Antibody recognition of the uS3 KH domain

The target is the type-2 KH domain of small ribosomal subunit protein uS3 from Solibacter usitatus. The binder, an antibody Fv, meets it at a site made of helices, loops and a neighboring strand.

Target sequence: LKAALRERLKSAGVSSIEVDRPGNKLRVTIRTSRPGIIIGRKGAEIEKLKQDMAKKTKREVFIDIQEVH

Starting design: VH: EVQLVQSGAEVKKPGASVKVSCKASGYIKDINNLHWVRQAPGQGLEWIGGIFVKLNIIKYRQKFQGRVTMTADTSTSTVYMELSSLRSEDTAVYYCARRSSSFSSDSSVFLLAVWGQGTLVTVSS VL: DVQVTQSPSSLSASVGDRVTITCRSSQSLLDDDDVDALSWYLHKPGKAPQLLIYEASNRASGVPDRFSGSGSGTDFTLTISSLQPEDFATYYCMQSYDIPVTFGQGTKVEIK

Modelled complex:
């Protein structure tokens, strides 16, 4: 899961991706120096990945995008 | 293609709240990736925030954090922006905007190609 | 926050003139895919803003050929090759490299 996300977001300045599973949810924390690019140019791709993860894991998926220096 | 139709002008007193609606109509009624931008008299354009429904993300400009709430009703293809604790400085025309329909994964969600007609909000004592 | 600054703040020109407006960013707007996150908008009183140029140089659908965008990184230019009477408006650049999205202060173009 993390490896797939890192490959998809490699060009968007991602420094780390953390995944945890609180309760029946899947939380993905993406740390990036360029949060605007993640939402803007990569948003449609992330929407598709979020939908695919929700179908595959049968969990509610939460994306958290955090800016880093 | 897509048209954005906003609610009518509002006159409010300081301290009140205002809720402006933006309804997508036409053949494609998608409200994903919808932004709010305002222009105060004699001032430039100012981004307030955006709602990215498919990503389940809402982002606000920091100066509005705590006073603005954006919500979406996908069944009516309508986004709402509520601004509370109004001040005279909040007098402005408020626009909703989004990109045109696109199938490209490389298209930026910040390309504001489709705009609502604007809603004048006047805050006066 | 990323700031963009326009020059000039206003100008007056005759129909047929070549007009240039500059936009300078406080940091590079060029992303990993070599795309500049800069767009240009036209705004007339009483009307909604209109997208003219996106990704620094791409003309939006329906925008006349007299409008062109150029530049990369931190320095960008909007050019109107032959000013028409309907081009009286205020022009804004907008960066979308990083949140919050920010606009330049605007350039008012007046037709003599």
């Amino acid at each position: 899961l993390k490896a797939a996300l890192r490959e998809r977001l490699k060009s968007a300045g991602v420094s780390s991706i953390e995944v945890d599973r609180p309760g029946n949810k899947l939380r993905v924390t993406i740390r990036t120096s360029r949060p605007g690019i993640i939402i803007g140019r990569k948003g449609a791709e992330i929407e598709k990945l979020k939908q695919d993860m929700a179908k595959k894991t049968k969990r509610e998926v939460f994306i958290d995008i955090q800016e880093v220096h | 293609e897509v048209q954005l139709v906003q609610s009518g002008a509002e006159v409010k007193k300081p301290g009140a709240s205002v809720k402006v609606s933006c309804k997508a109509s036409g053949y494609i009624k998608d409200i994903n990736n919808l932004h709010w931008v305002r222009q105060a008299p004699g001032q430039g354009l100012e981004w307030i925030g955006g709602i990215f429904v498919k990503l389940n993300i809402i982002k606000y400009r920091q100066k509005f954090q705590g006073r603005v709430t954006m919500t979406a009703d996908t069944s009516t293809s309508t986004v709402y922006m509520e601004l509370s604790s109004l001040r005279s400085e909040d007098t402005a025309v408020y626009y909703c905007a989004r990109r045109s329909s696109s199938f490209s994964s490389d298209s930026s969600v910040f390309l504001l190609a489709v705009w609502g007609q604007g809603t004048l909000v006047t805050v006066s004592s | 926050d990323v700031q963009v600054t326009q020059s000039p703040s206003s100008l007056s020109a005759s129909v047929g003139d070549r007009v240039t407006i500059t936009c300078r960013s406080s940091q590079s707007l060029l992303d990993d895919d070599d795309v500049d996150a800069l767009s240009w908008y036209l705004h007339k009183p009483g009307k909604a803003p209109q997208l003219l140029i996106y990704e620094a140089s791409n003309r939006a659908s329906g925008v006349p050929d007299r409008f062109s965008g150029s530049g990369s990184g931190t320095d960008f230019t909007l050019t109107i090759s032959s000013l028409q009477p309907e081009d009286f408006a205020t022009y804004y650049c907008m960066q979308s490299y990083d949140i919050p999205v920010t606009f330049g202060q605007g350039t008012k173009v007046e037709i003599k």

The site runs from P35, G36 and I37 through a loop at I39 and G40 into a helix bearing R41, K42, G43, A44, I46 and E47. The strand contributes I63, D64, I65 and E67. Binder residues are marked HC for the heavy chain or LC for the light chain, and unmarked residues are the target's. Numbering is sequential along each chain and follows no antibody scheme.

Every structure and effect reported here rests on computation rather than measurement. In the starting design, CDR-H3 lies over the target loop, CDR-H2 reaches from I39 to the helix and strand, and aspartates of CDR-L1 pair with R41 and K42. Each step mutates the running best, which is initially this design.

What is modeled in the first step is HC F110S, and it appears to impair binding. The phenylalanine, in CDR-H3, rests against G36, I39 and G40, where the glycines leave backbone open to a flat ring. Serine probably covers too little of that surface, although the variant cannot be placed reliably on the target.

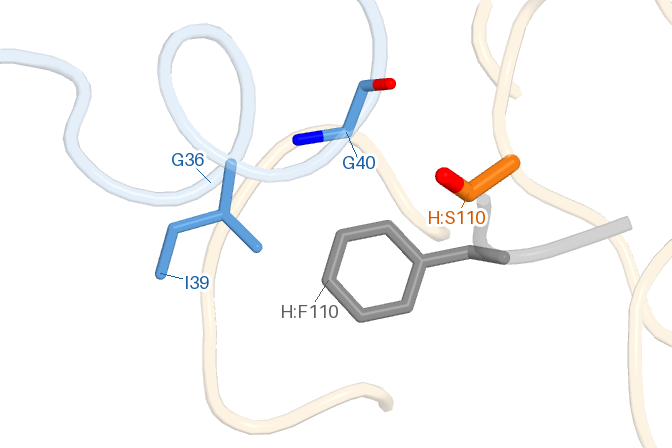
HC F110S laid onto the earlier pose, with the old side chain in gray, the new one in orange and target G36, I39 and G40 in blue. The close-ups each come from a single predicted structure, whose polar contacts are dashed; the discussion ignores those that don't recur across predictions.

The next step combines HC D106Y, LC D33T and LC Y97R. All told, this variant is predicted to bind more weakly. Beforehand, the HC D106 backbone hydrogen-bonds to R41, LC D33 forms salt bridges with R41 and K42, and LC Y97 lies against I37 and hydrogen-bonds to R34. Removing acids and adding an arginine plausibly suits this basic region poorly, but the new pose is uncertain and no single mutation can be blamed.

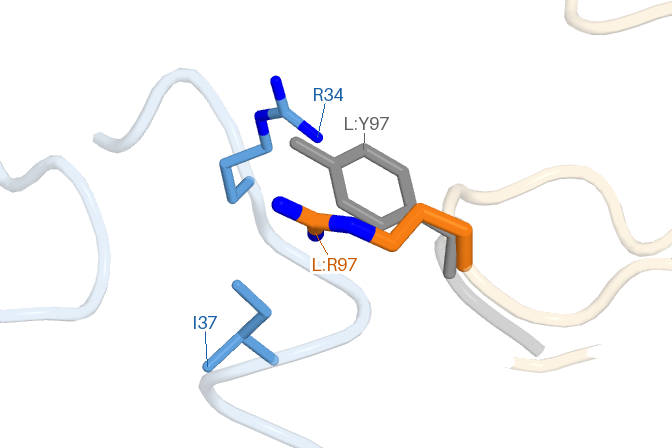
LC Y97R beside target R34 and I37.

With HC S108W, predicted binding weakens sharply. This CDR-H3 serine only grazes G40 and R41, so there is little direct contact to lose. No dependable pose emerges for the variant, but the bulky indole may crowd the target or distort the antibody loop.

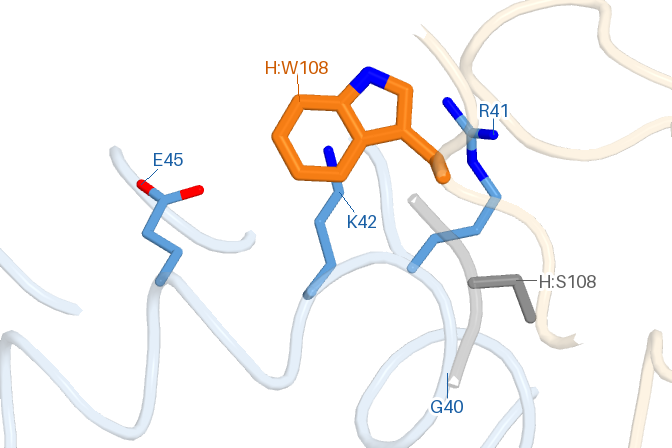
HC S108W laid onto the earlier pose, near target G40, R41, K42 and E45.

The combination of HC L55E, LC D31Q and LC D98N, compared with the running best, is predicted to roughly preserve affinity. The pose, however, is different. HC residue 55 leaves I46 and E47 to touch F62 and form a salt bridge with R27. LC residue 31 trades its salt bridge with R41 for contact with R21, and LC residue 98, formerly an acid close to the acidic E67, has no steady partner. A tie in another pose says little about the original site, and these mutations are not kept.

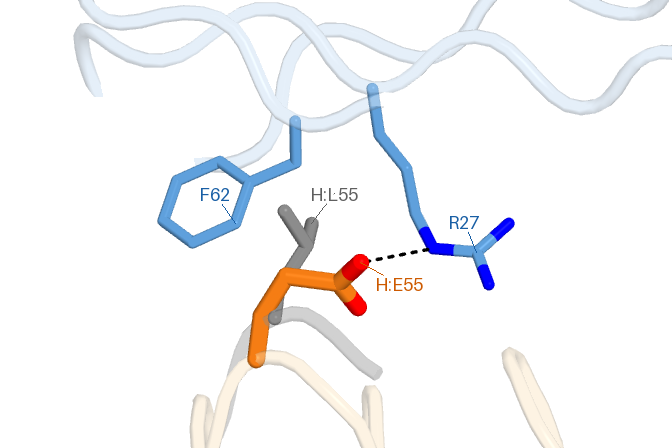
HC L55E with target R27 and F62, the old binder laid onto the new pose.

If the binder takes on HC K54N, HC F110T and LC V35Y, its engagement is expected to be severely impaired. The original residues contact E47, the patch from G36 to G40, and R41, respectively. The variant has no well-defined pose. Loss of the ring at HC 110 echoes the serine result, though either companion mutation could contribute.

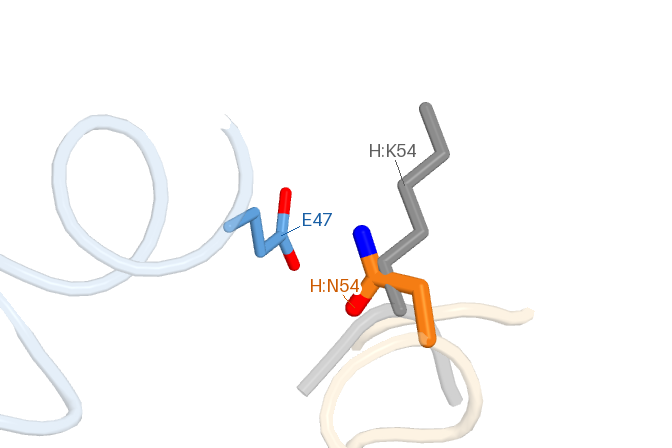
HC K54N laid onto the earlier pose, beside target E47.

Here the modeled mutation is HC F110Y, and it appears to impair binding greatly. Tyrosine retains the ring that lies on G36, I39 and G40 and adds only a hydroxyl. In this design that group may lack room or a hydrogen-bonding partner, but the complex is too uncertain to show either.

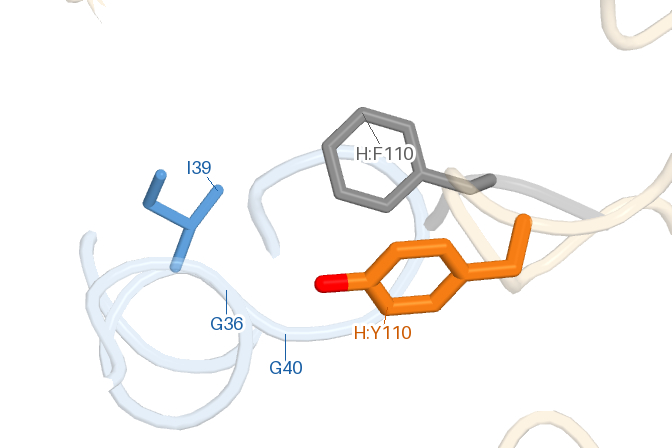
HC F110Y with target G36, I39 and G40.

All told, the variant carrying HC L55N, HC S105A and LC Y97F is computed to bind more weakly. It puts a polar amide in place of the leucine on I46 and E47, alters a serine that only brushes A44, and removes the hydroxyl from a tyrosine hydrogen-bonded to R34. Lost nonpolar contact and a lost hydrogen bond are both plausible causes, with no trustworthy pose to distinguish them.

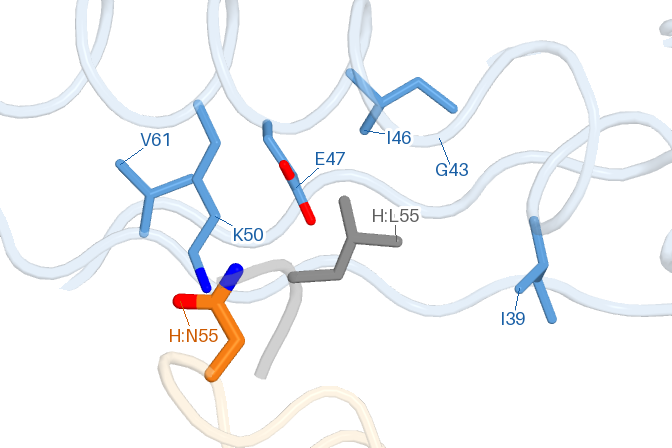
HC L55N laid onto the earlier pose, among target I39, G43, I46, E47, K50 and V61.

With HC F52Y, modeled binding falls steeply. This CDR-H2 phenylalanine sits against I39, whose hydrocarbon side chain offers nothing to a hydroxyl. The cost of burying an unpaired polar group is a reasonable explanation, though the variant's placement is unresolved.

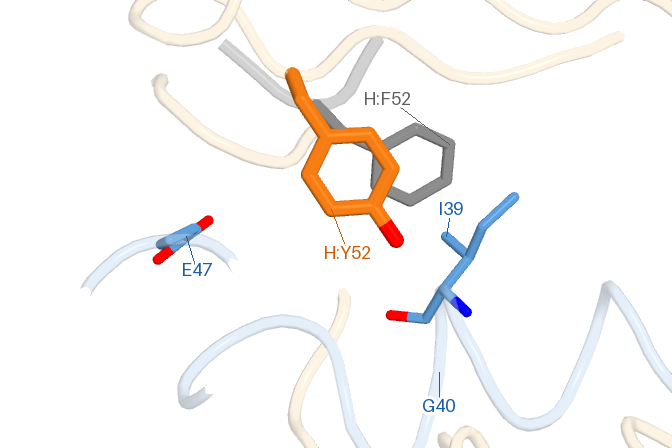
HC F52Y laid onto the earlier pose, near target I39, G40 and E47.

HC L55S, compared with the running best, is predicted to reduce affinity. Serine is probably too short and polar to reproduce the leucine's fit against I46 and E47, and the variant settles into no clear pose. The starting design remains the running best.

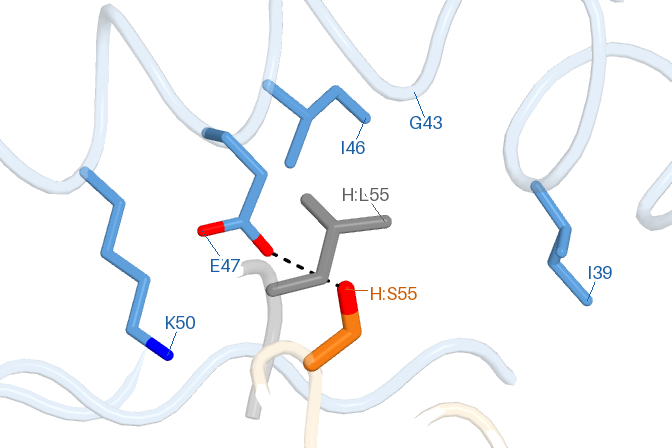
HC L55S with target I39, G43, I46, E47 and K50.

If the binder takes on HC V109L, its engagement is predicted to be enhanced. The CDR-H3 valine touches I39 and shares a backbone-to-backbone hydrogen bond with G40. Leucine keeps that bond and reaches G43 and A44, small residues that presumably leave room on the helix for a longer aliphatic chain. The mutation is carried forward.

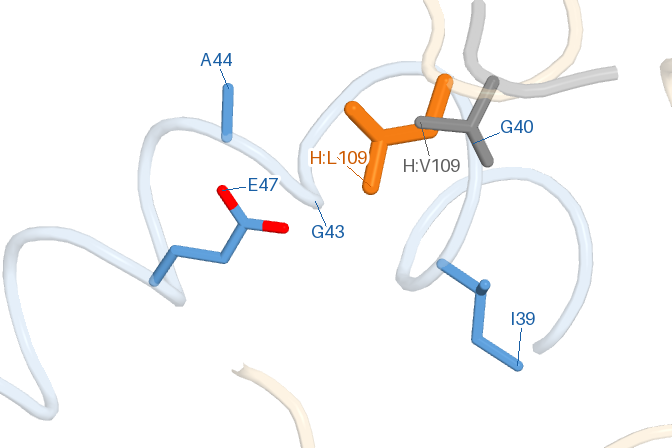
HC V109L with target I39, G40, G43, A44 and E47.

What is modeled next is LC I99F, and it appears to enhance binding. The CDR-L3 isoleucine meets only G36, whereas phenylalanine spans P35, G36 and I39, suggesting that a broad ring suits this nonpolar patch. Elsewhere, HC L55 gains contact with I39, HC N56 hydrogen-bonds to D64, and HC K59 leaves I39 for a salt bridge with E67. Backbone hydrogen bonds from HC K54 to K50 and HC D106 to R41 are lost. This variant becomes the running best.

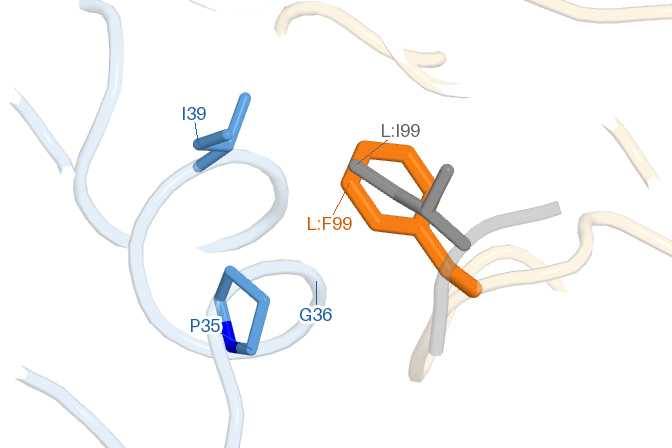
LC I99F with target P35, G36 and I39.

The HC L55H variant is, all told, predicted to bind far more weakly. Leucine at this stage contacts I39, G43, I46, E47 and I63. Histidine keeps all but I63 and adds hydrogen bonds to E47 and the G43 backbone, while CDR-L1 gains contacts with R41. However, the hydrogen bonds from HC N33 to E47 and HC N56 to D64 disappear, as does the contact of HC L109 with E47. The new bonds may not repay the cost of placing a polar ring among isoleucines, and leucine stays.

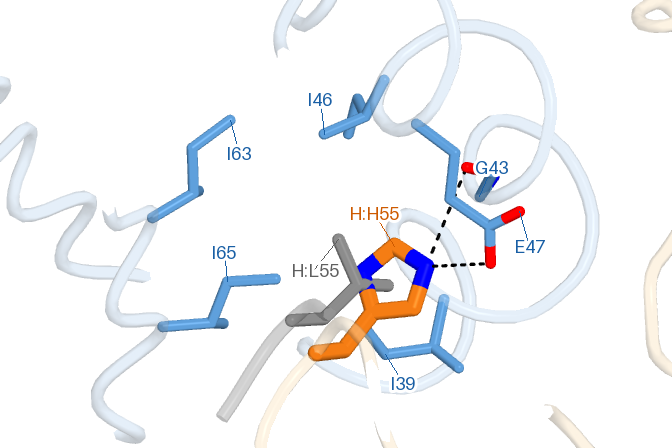
HC L55H among target I39, G43, I46, E47, I63 and I65.

With HC D30G, HC I57F and HC F110Y together, predicted binding improves. HC residue 30, in CDR-H1, has no steady target contact before or after. HC F57 keeps the isoleucine's contacts with I39 and I65 and adds P35. HC Y110 still lies on I39 and G40 and now hydrogen-bonds to the backbone of G36 and I39. Nearby, LC D31 gains a salt bridge with R41, and HC L109 gains a hydrogen bond to G40 as HC S108 loses one.

The same tyrosine is strongly disfavored on its own in the starting design. Its companions, or the previously adopted HC L109 and LC F99, may let it sit where its hydroxyl is satisfied. None of the three mutations can take the credit alone, and all enter the running best.

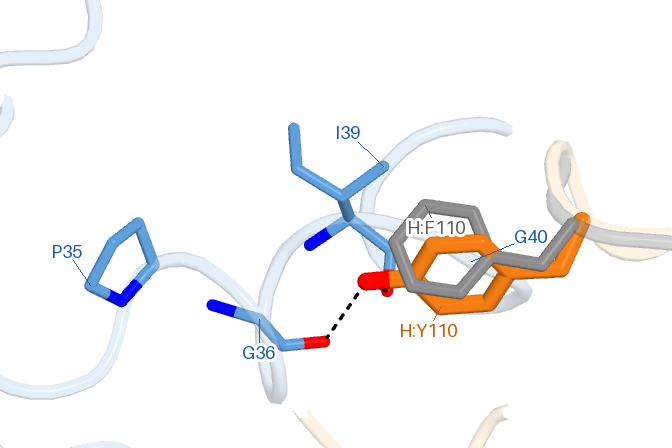
HC F110Y with target P35, G36, I39 and G40.

HC L55F, compared with the running best, is predicted to reduce affinity greatly. Phenylalanine retains the leucine's contacts with G43, I46, E47 and I63 and its backbone hydrogen bond with I65, and it also presses on I39 and I65. Yet the bonds from HC N33 to E47 and HC N56 to D64 vanish, as they do with histidine. A ring here may displace the neighboring polar pairs, so leucine is retained.

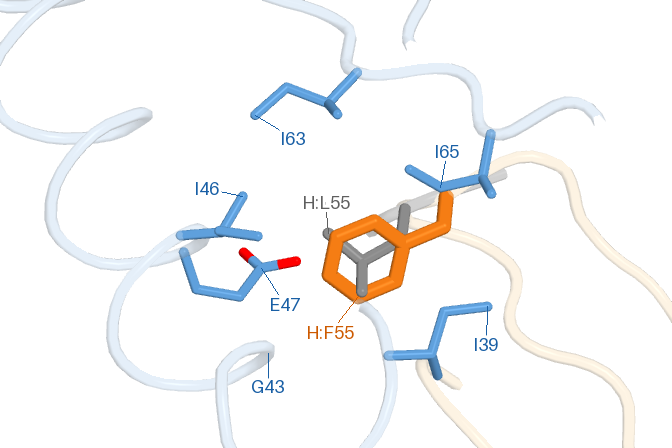
HC L55F among target I39, G43, I46, E47, I63 and I65.

If the binder takes on LC F99I, a return to the starting residue, its engagement is expected to be much impaired. Contact shrinks from P35, G36 and I39 to G36 alone, and LC D98 loses a hydrogen bond to the G36 backbone. New contacts from HC L55 to I39 and HC Y110 to G40 apparently do not compensate. Phenylalanine, favored in both backgrounds, stays.

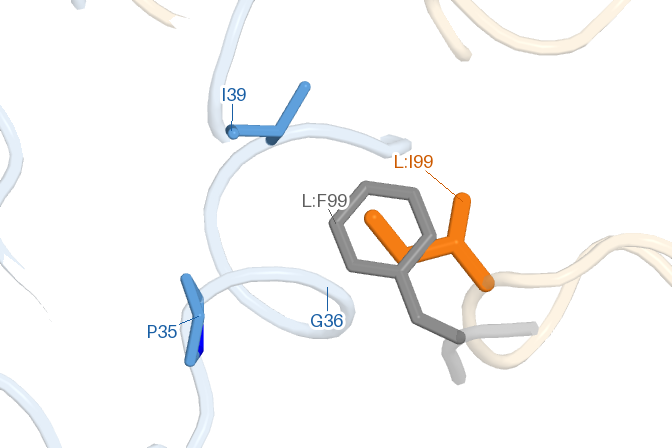
LC F99I with target P35, G36 and I39.

In this step the modeled mutation is HC L109A, and it appears to impair binding severely. Leucine lies across I39, G40, G43, A44 and E47, while alanine only skims I39 and G40. The backbone hydrogen bond with G40 also goes, which suggests that the side chain helps hold the main chain in position. The mutation is not kept.

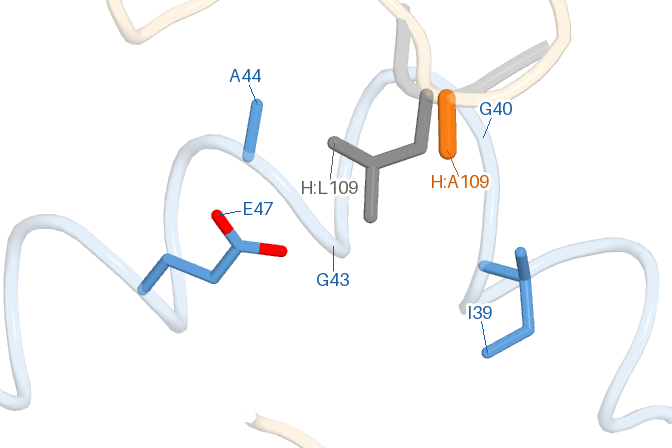
HC L109A with target I39, G40, G43, A44 and E47.

The best design overall carries HC D30G, HC I57F, HC V109L, HC F110Y and LC I99F. It is predicted to bind far better than the starting design, and its interface is modeled with confidence.

Final design: VH: EVQLVQSGAEVKKPGASVKVSCKASGYIKGINNLHWVRQAPGQGLEWIGGIFVKLNFIKYRQKFQGRVTMTADTSTSTVYMELSSLRSEDTAVYYCARRSSSFSSDSSLYLLAVWGQGTLVTVSS VL: DVQVTQSPSSLSASVGDRVTITCRSSQSLLDDDDVDALSWYLHKPGKAPQLLIYEASNRASGVPDRFSGSGSGTDFTLTISSLQPEDFATYYCMQSYDFPVTFGQGTKVEIK

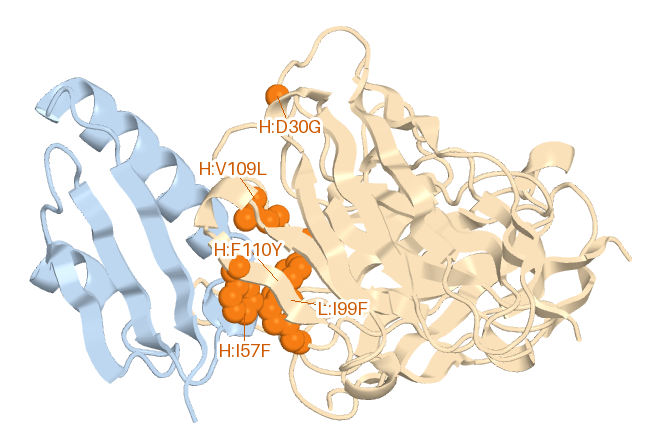
The whole final complex, with the target in pale blue, the binder in pale orange and the side chains that differ from the start as orange spheres.

For this target, the predictions favor close nonpolar coverage of I39 and the glycine-rich surface around it. The clearest preferences are leucine at HC 109, long enough to reach G43 and A44, and phenylalanine at LC 99, broad enough to span P35 to I39. They also favor phenylalanine over tyrosine at HC 52, leucine at HC 55 and an aromatic ring at HC 110. Tyrosine at that position and phenylalanine at HC 57 are supported only in combination.

Around this center, the best model pairs CDR-L1 aspartates with R8, R41 and K42, LC D98 with R34, HC R99 and HC N33 with E47, HC N56 with D64, and HC K59 with E67, although none of these pairs is tested alone. The predictions argue against tryptophan at HC 108, small side chains at HC 109 or HC 110, and either a small polar residue or a ring at HC 55, even when that ring adds contacts of its own.